# Minibinder edits against endoribonuclease YbeY

The starting design is an 89-residue minibinder that lays its first strand along a strand of YbeY from Halonatronomonas betaini, with a helix resting alongside. All structures here are models, and every effect on binding is a prediction drawn from them.

Target sequence: MLNNLIDDERLDSNLLADLKELADNLLLDKSINDAEISITFVGNSKIKELNKTYRDKDEVTDVLSFPIDEELLGEVIISLPRALEQAKDYGHSLRREVGFLMVHGLLHILGYNHKSDADKAEMRKAEEELLEDHGFTR

Starting binder: GIFFIAAFEPEDPNMPRYRLIIMDDKGNTFVILFSFDTQEEDGYVPVPYQTKDGTWKPLLVRIENPDKMSFLERLKFIKEIIRELLKQQ

Here is the predicted structure of the unmutated complex.
Amino acid sequence: MLNNLIDDERLDSNLLADLKELADNLLLDKSINDAEISITFVGNSKIKELNKTYRDKDEVTDVLSFPIDEELLGEVIISLPRALEQAKDYGHSLRREVGFLMVHGLLHILGYNHKSDADKAEMRKAEEELLEDHGFTR
Amino acid sequence: GIFFIAAFEPEDPNMPRYRLIIMDDKGNTFVILFSFDTQEEDGYVPVPYQTKDGTWKPLLVRIENPDKMSFLERLKFIKEIIRELLKQQ
Repeated sequence: MLNNLIDDERLDSNLLADLKELADNLLLDKSINDAEISITFVGNSKIKELNKTYRDKDEVTDVLSFPIDEELLGEVIISLPRALEQAKDYGHSLRREVGFLMVHGLLHILGYNHKSDADKAEMRKAEEELLEDHGFTR
Repeated sequence: GIFFIAAFEPEDPNMPRYRLIIMDDKGNTFVILFSFDTQEEDGYVPVPYQTKDGTWKPLLVRIENPDKMSFLERLKFIKEIIRELLKQQ
């Protein structure tokens, strides 16, 4: 059952190890040594609830990011069902989609944003460079 | 460090537990079977976890007012469980 949950959701140990390396390298690039960040995978019902509670939006989303106090730098919450749907819709792997959502959430915790076109371009560049360097291509 | 948690809501009322899969930055993988709704009063709850050799062991966890915790507070508590596990390693 437990291994089935991991494998059935396509979050196998190899993918998780690759995601961890990706996240660790992002933190190293930003000179962040002692961060504690959780990447939490949930279903659509839970992420919709969180989106309503914390963003006042009663709808499913793919990822939510919560910067937190000094002891914990943040939480990245990803809907795995939504990621699966988006991977199919975009014609790329779940690995690529989850990698993107995780990086996107981490960059938001670290202060990147996309309010302006310049901010969006900077964020997209950082996302693409990191994903490409670690084999999270389309 | 980075922790990965798979916290899916149960669909079946006879399966009230979340399956938490945690990978720390030392390459250790911990599998924790946990439900915030299994104890309603103060006290210690045995939380089963799986060691690297596949053995299940109990971790005694003090849970106070679990019904009052938001989801984010529950995630913080799970991280404290992980820290306690690392002390035992």

Binder F3, I5 and A7 form backbone hydrogen bonds with target I37, I39 and F41. Binder F4 reaches target L16, L19 and K20, while the binder's second and third strands cover the target's N-terminal region. On the binder's helix, F71 meets target V42, K46 and L50, and K79 and R83 pair with target E75 and E36.

Each variant edits the binder and is compared with the incumbent, the best design so far.

## A7I and Y18F

This variant is a better predicted binder and becomes the incumbent. First-strand position 7 trades its backbone bond to target F41 for a nonpolar contact with target L11. The binder repositions, bringing its F3 against target L19. Second-strand position 18 has no consistent contact with either residue, so isoleucine is the more visible contributor, though neither edit is isolated.

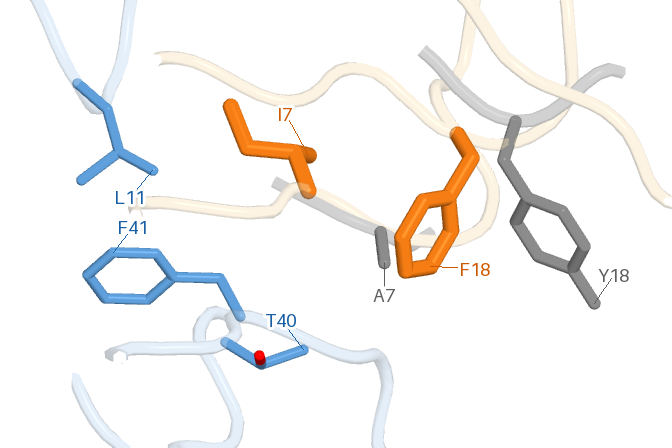
A7I and Y18F with target L11, T40 and F41; in close-ups, old side chains are gray, new ones orange and target residues blue. Here and below, any dashes link polar atoms that lie close in one sampled model; the text follows the consensus of the predictions, so the two can differ.

## I5L and K79G

The pair brings a large predicted loss. In the incumbent, binder I5 lies against target L16 and F41, and K79 bonds to target S38 and E75. The variant cannot be placed reliably, so its contacts are unknown. Glycine removes a charge and tends to weaken helices, while leucine favors strands less than isoleucine; either could matter.

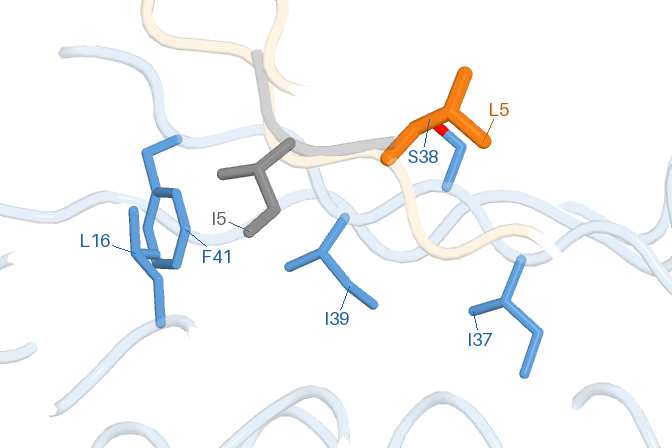
I5L with target L16, I37, S38, I39 and F41.

## I2K

I2K is computed to be favorable and is carried forward. Binder I2, in the opening loop, touched target E36 and bonded to the backbone of I37; lysine bonds to the backbone of target A35 instead. Binder F3 takes over the E36 and I37 contacts, and F4 replaces it against target L19. Lysine may favor this strand alignment by suiting the acidic surroundings, although no salt bridge appears.

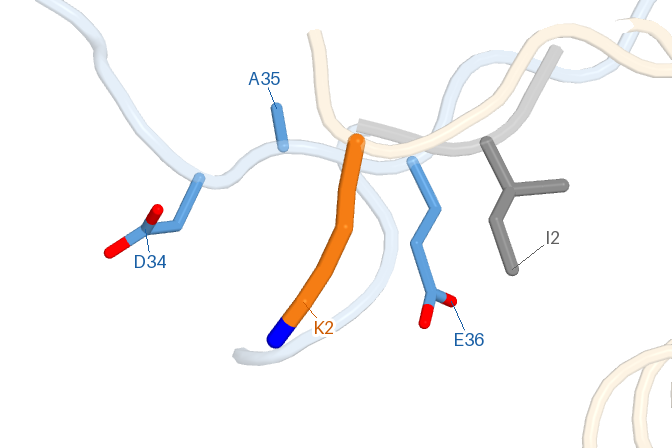
I2K with target D34, A35 and E36.

## F4W, L72F and L75R

Together these make a much poorer predicted binder. Binder F4 occupied a largely hydrophobic pocket of target L19, K20, A23, I37, I39 and M102. Tryptophan loses A23 and M102, suggesting a worse fit. On the helix, F72 keeps target Y54 and F66, while R75 gives up target T40 and forms a salt bridge with E75. The blame cannot be apportioned.

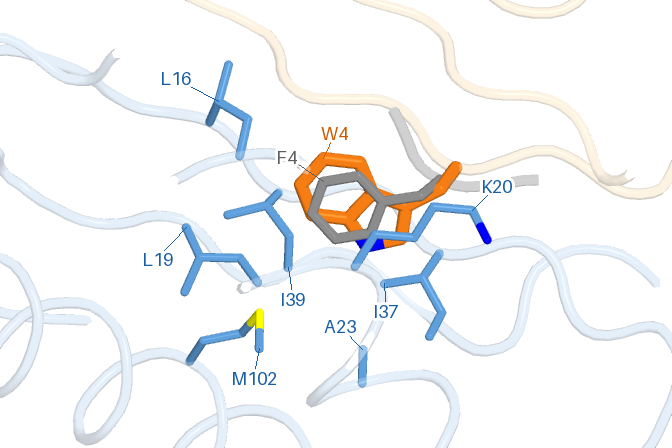
F4W with target L16, L19, K20, A23, I37, I39 and M102.

## R19K

The result is a predicted loss. On the second strand, arginine donated a hydrogen bond to the backbone of target L5; lysine forms a salt bridge with target D7 instead. The binder also moves, separating its V31 from target L5. In this setting, the new charge pair apparently fails to repay the lost contacts.

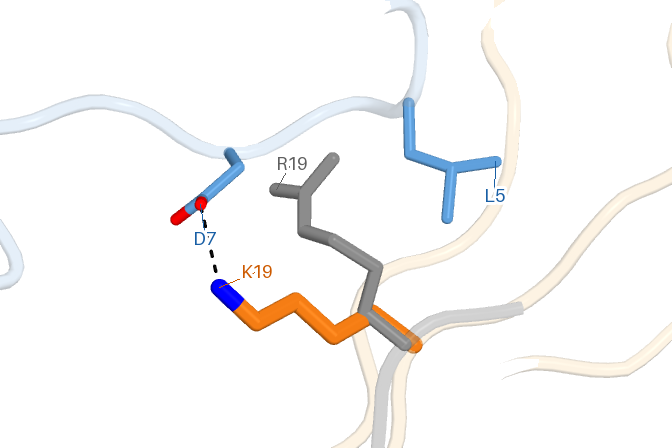
R19K with target L5 and D7.

## F3G

F3G is computed to be unfavorable. Glycine keeps the backbone bond to target I37 but loses the ring's contact with target E36, and binder F71 leaves target T40 and V42. Less buried surface and a more flexible strand are plausible causes.

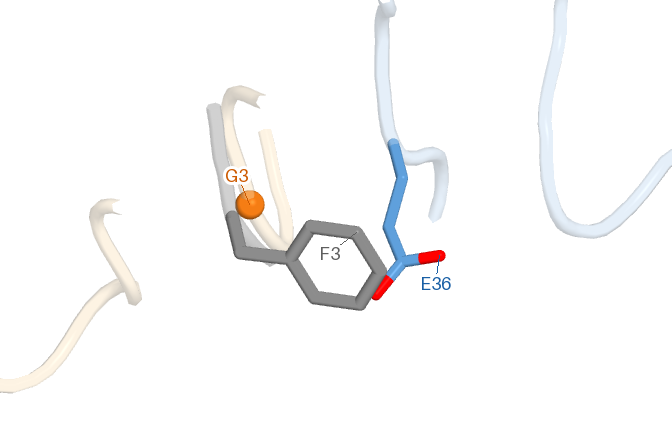
F3G with target E36.

## I5V, P10E and R19K

These edits yield a large predicted gain, and all three enter the incumbent. Valine, branched and strand-friendly like isoleucine, retains the backbone bonds to target I37 and I39 and the contact with S38. Loop position 10 has no lasting contact before or after, but neighboring binder E9 gains a salt bridge with target K46. K19 now keeps the bond to target L5.

Since R19K alone was a predicted loss, the benefit presumably comes from the other edits or the combination. The contacts do little to explain its size.

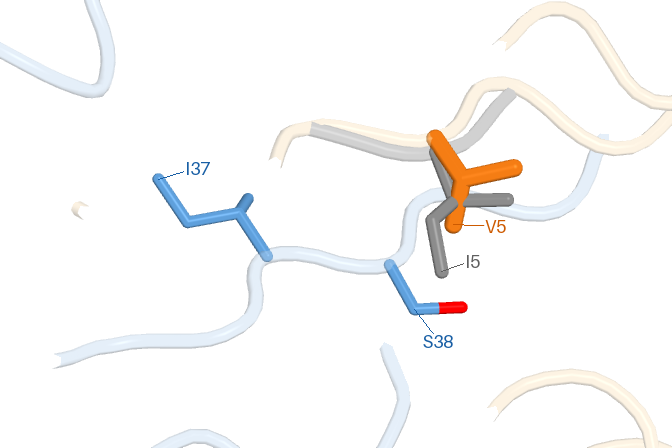
I5V with target I37 and S38.

## G1M

With G1M, the design is a far poorer predicted binder. The terminal glycine only grazed target D24, N33 and A35, and methionine just brushes A35. The binder resettles, losing contacts between its F4 and target I37 and its E9 and target K46. The added bulk may disturb the strand without gaining useful contact.

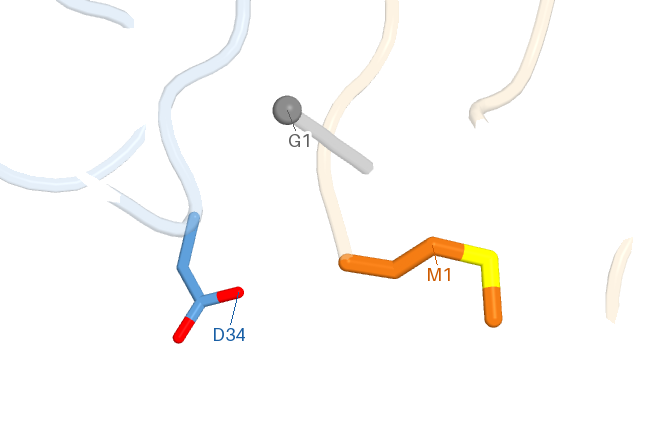
G1M with target D34, the old binder overlaid on the new pose.

## I7A and F8Y

The predicted loss is large. Binder I7 bonded to the backbone of target I39 and F41 and touched T40; alanine merely skims F41. Binder F8 lay against target L11, L16 and F41, whereas tyrosine turns toward V42 and K46 and bonds to the F41 backbone. The strand appears to slip by a residue, perhaps because both edits weaken its nonpolar fit.

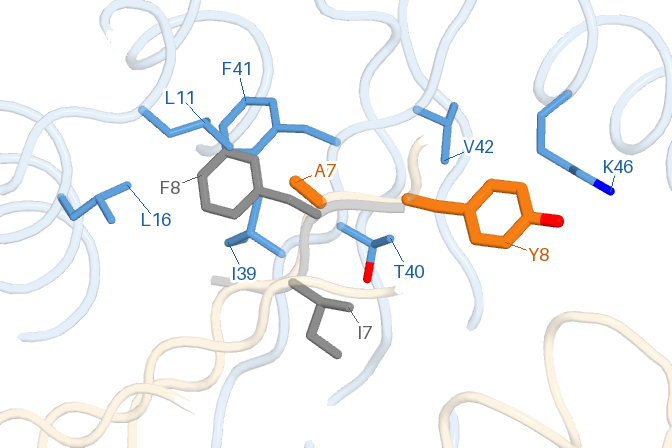
F8Y and I7A with target L11, L16, I39, T40, F41, V42 and K46.

## K2Y, F3L and K79R

This combination is computed to be unfavorable. Binder position 2 moves from target D34 and A35 to E36 and I37. Binder L3 leaves target E36 for the pocket, displacing F4 from target L19, K20 and A23. R79 keeps the salt bridge to target E75 and bonds to S38, but loses E71. The changed alignment may be the cost, though no edit is isolated.

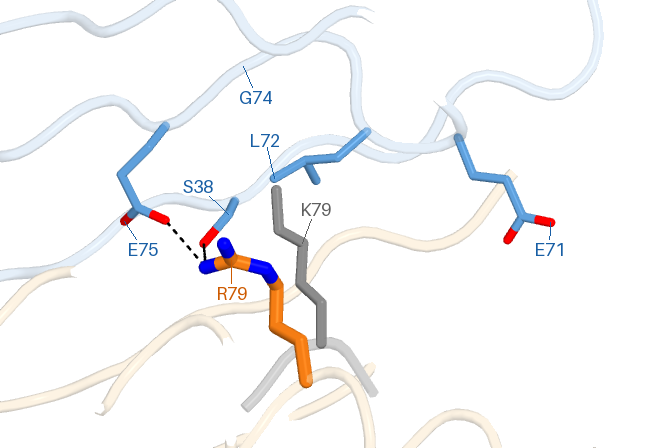
K79R with target S38, E71, L72, G74 and E75.

## F4V

Valine here makes a much poorer predicted binder. Position 4 leaves the pocket, touching target S38 and bonding to the backbone of I37 and I39, while binder F3 moves against target L19 and K20. Valine is probably too small for the pocket, so the strand slides to supply another ring.

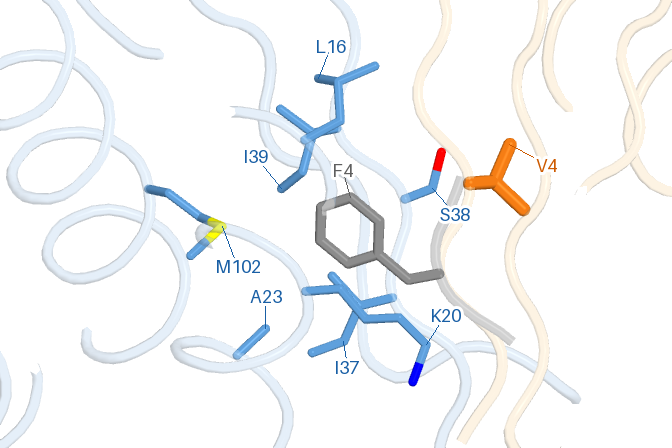
F4V with target L16, K20, A23, I37, S38, I39 and M102.

## K52Y

Predicted binding is essentially unchanged, and the incumbent stays. This binder loop residue has only glancing contact, with target L2 as lysine and with M1 and L2 as tyrosine. It seems too peripheral for the swap to matter.

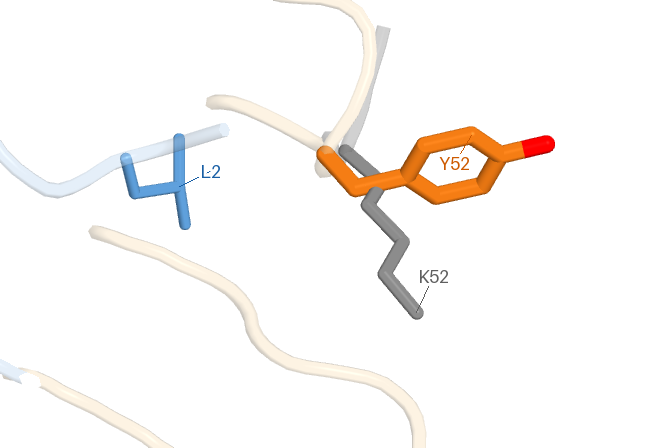
K52Y with target L2.

## G1R and K79R

A predicted loss follows. Binder R1, like glycine, makes only faint contacts, now with target D34, A35 and E36. R79 retains target G74 and E75, exchanges the E71 salt bridge for one with E36, and touches I68. Binder W56 loses target L5. These contacts do not clearly explain the result.

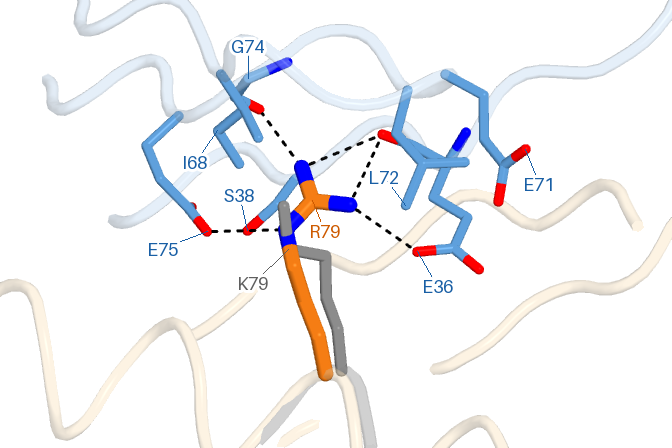
K79R with target E36, S38, I68, E71, L72, G74 and E75.

## F71L

F71L is computed to be strongly unfavorable. The helix's phenylalanine spanned target T40, V42, K46, L50 and I77; leucine leaves them for Y54 and F66. The backbone bond between binder F3 and target I37 also disappears. A broad ring seems necessary to cover this patch and hold the binder in place.

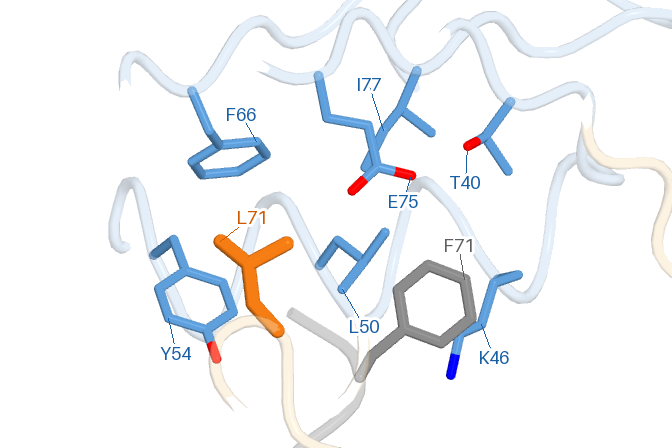
F71L with target T40, K46, L50, Y54, F66, E75 and I77.

## G1A and F71Q

Here the predicted loss is large. Binder A1 gains a backbone hydrogen bond to target D24 and touches I37. Q71 keeps target I77, reaches Y54 and bonds to E75, but abandons the rest of the ring's patch. Binder L72 loses target Y54 and F66. Given F71L, removing the ring is a likely cause, though G1A may contribute.

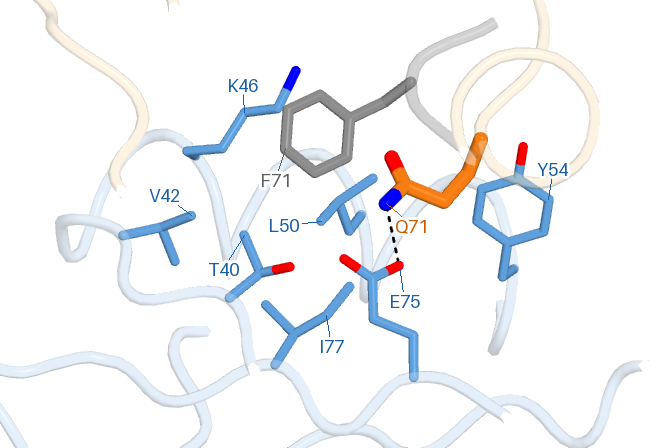
F71Q with target T40, V42, K46, L50, Y54, E75 and I77.

## F4N and K52R

This variant is a far poorer predicted binder, and its placement is too uncertain to assign contacts. Small, polar asparagine replaces the ring in the hydrophobic pocket, while arginine replaces a lysine that hardly reached target L2. The F4V and K52Y results make F4N the likelier cause.

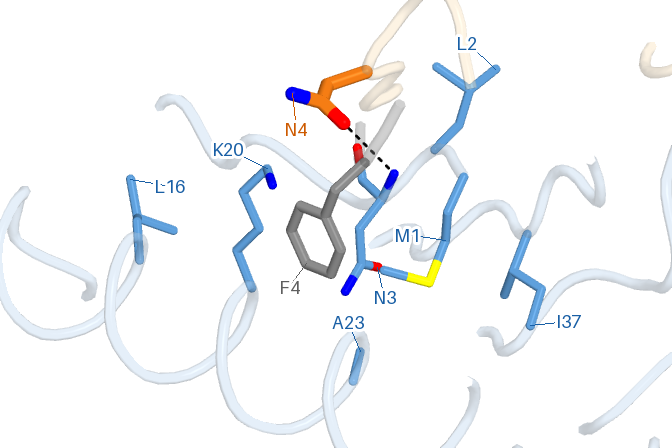
F4N with target M1, L2, N3, L16, K20, A23 and I37.

## The final design

The best design overall is the I5V, P10E and R19K variant, which also carries I2K, A7I and Y18F. It is a far better predicted binder than the start, with a confidently modeled interface.

Final binder: GKFFVAIFEEEDPNMPRFKLIIMDDKGNTFVILFSFDTQEEDGYVPVPYQTKDGTWKPLLVRIENPDKMSFLERLKFIKEIIRELLKQQ

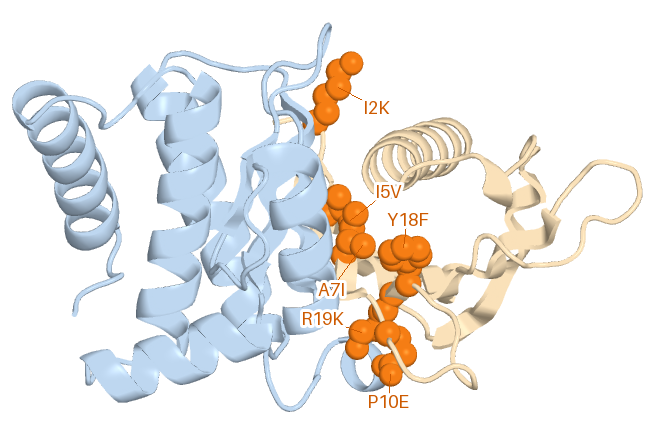
The final complex, with the target pale blue, the binder pale orange and side chains that differ from the start as orange spheres.

## What this target wants

The predictions favor a binder strand paired along target A35 to F41, with lysine at binder position 2 and phenylalanine at 3. Branched V5 and I7 suit that strand, though neither edit was tested alone. The clearest anchors are binder F4, in the pocket around target L19, A23 and M102, and binder F71, over target V42, L50 and I77. Both favor phenylalanine over smaller nonpolar side chains.

The favored model also places nonpolar binder F8, I21, M23 and V31 against the target's N-terminal region, and L72 against target Y54 and F66. Binder E9 pairs with target K46, and basic K79 and R83 face target E36, E71 and E75.

The predictions argue against shrinking either anchor, putting glycine at binder position 3 or enlarging G1, since no variant replacing it improves. They also discourage slipping the strand out of its final alignment or trading nonpolar coverage for an extra polar bond.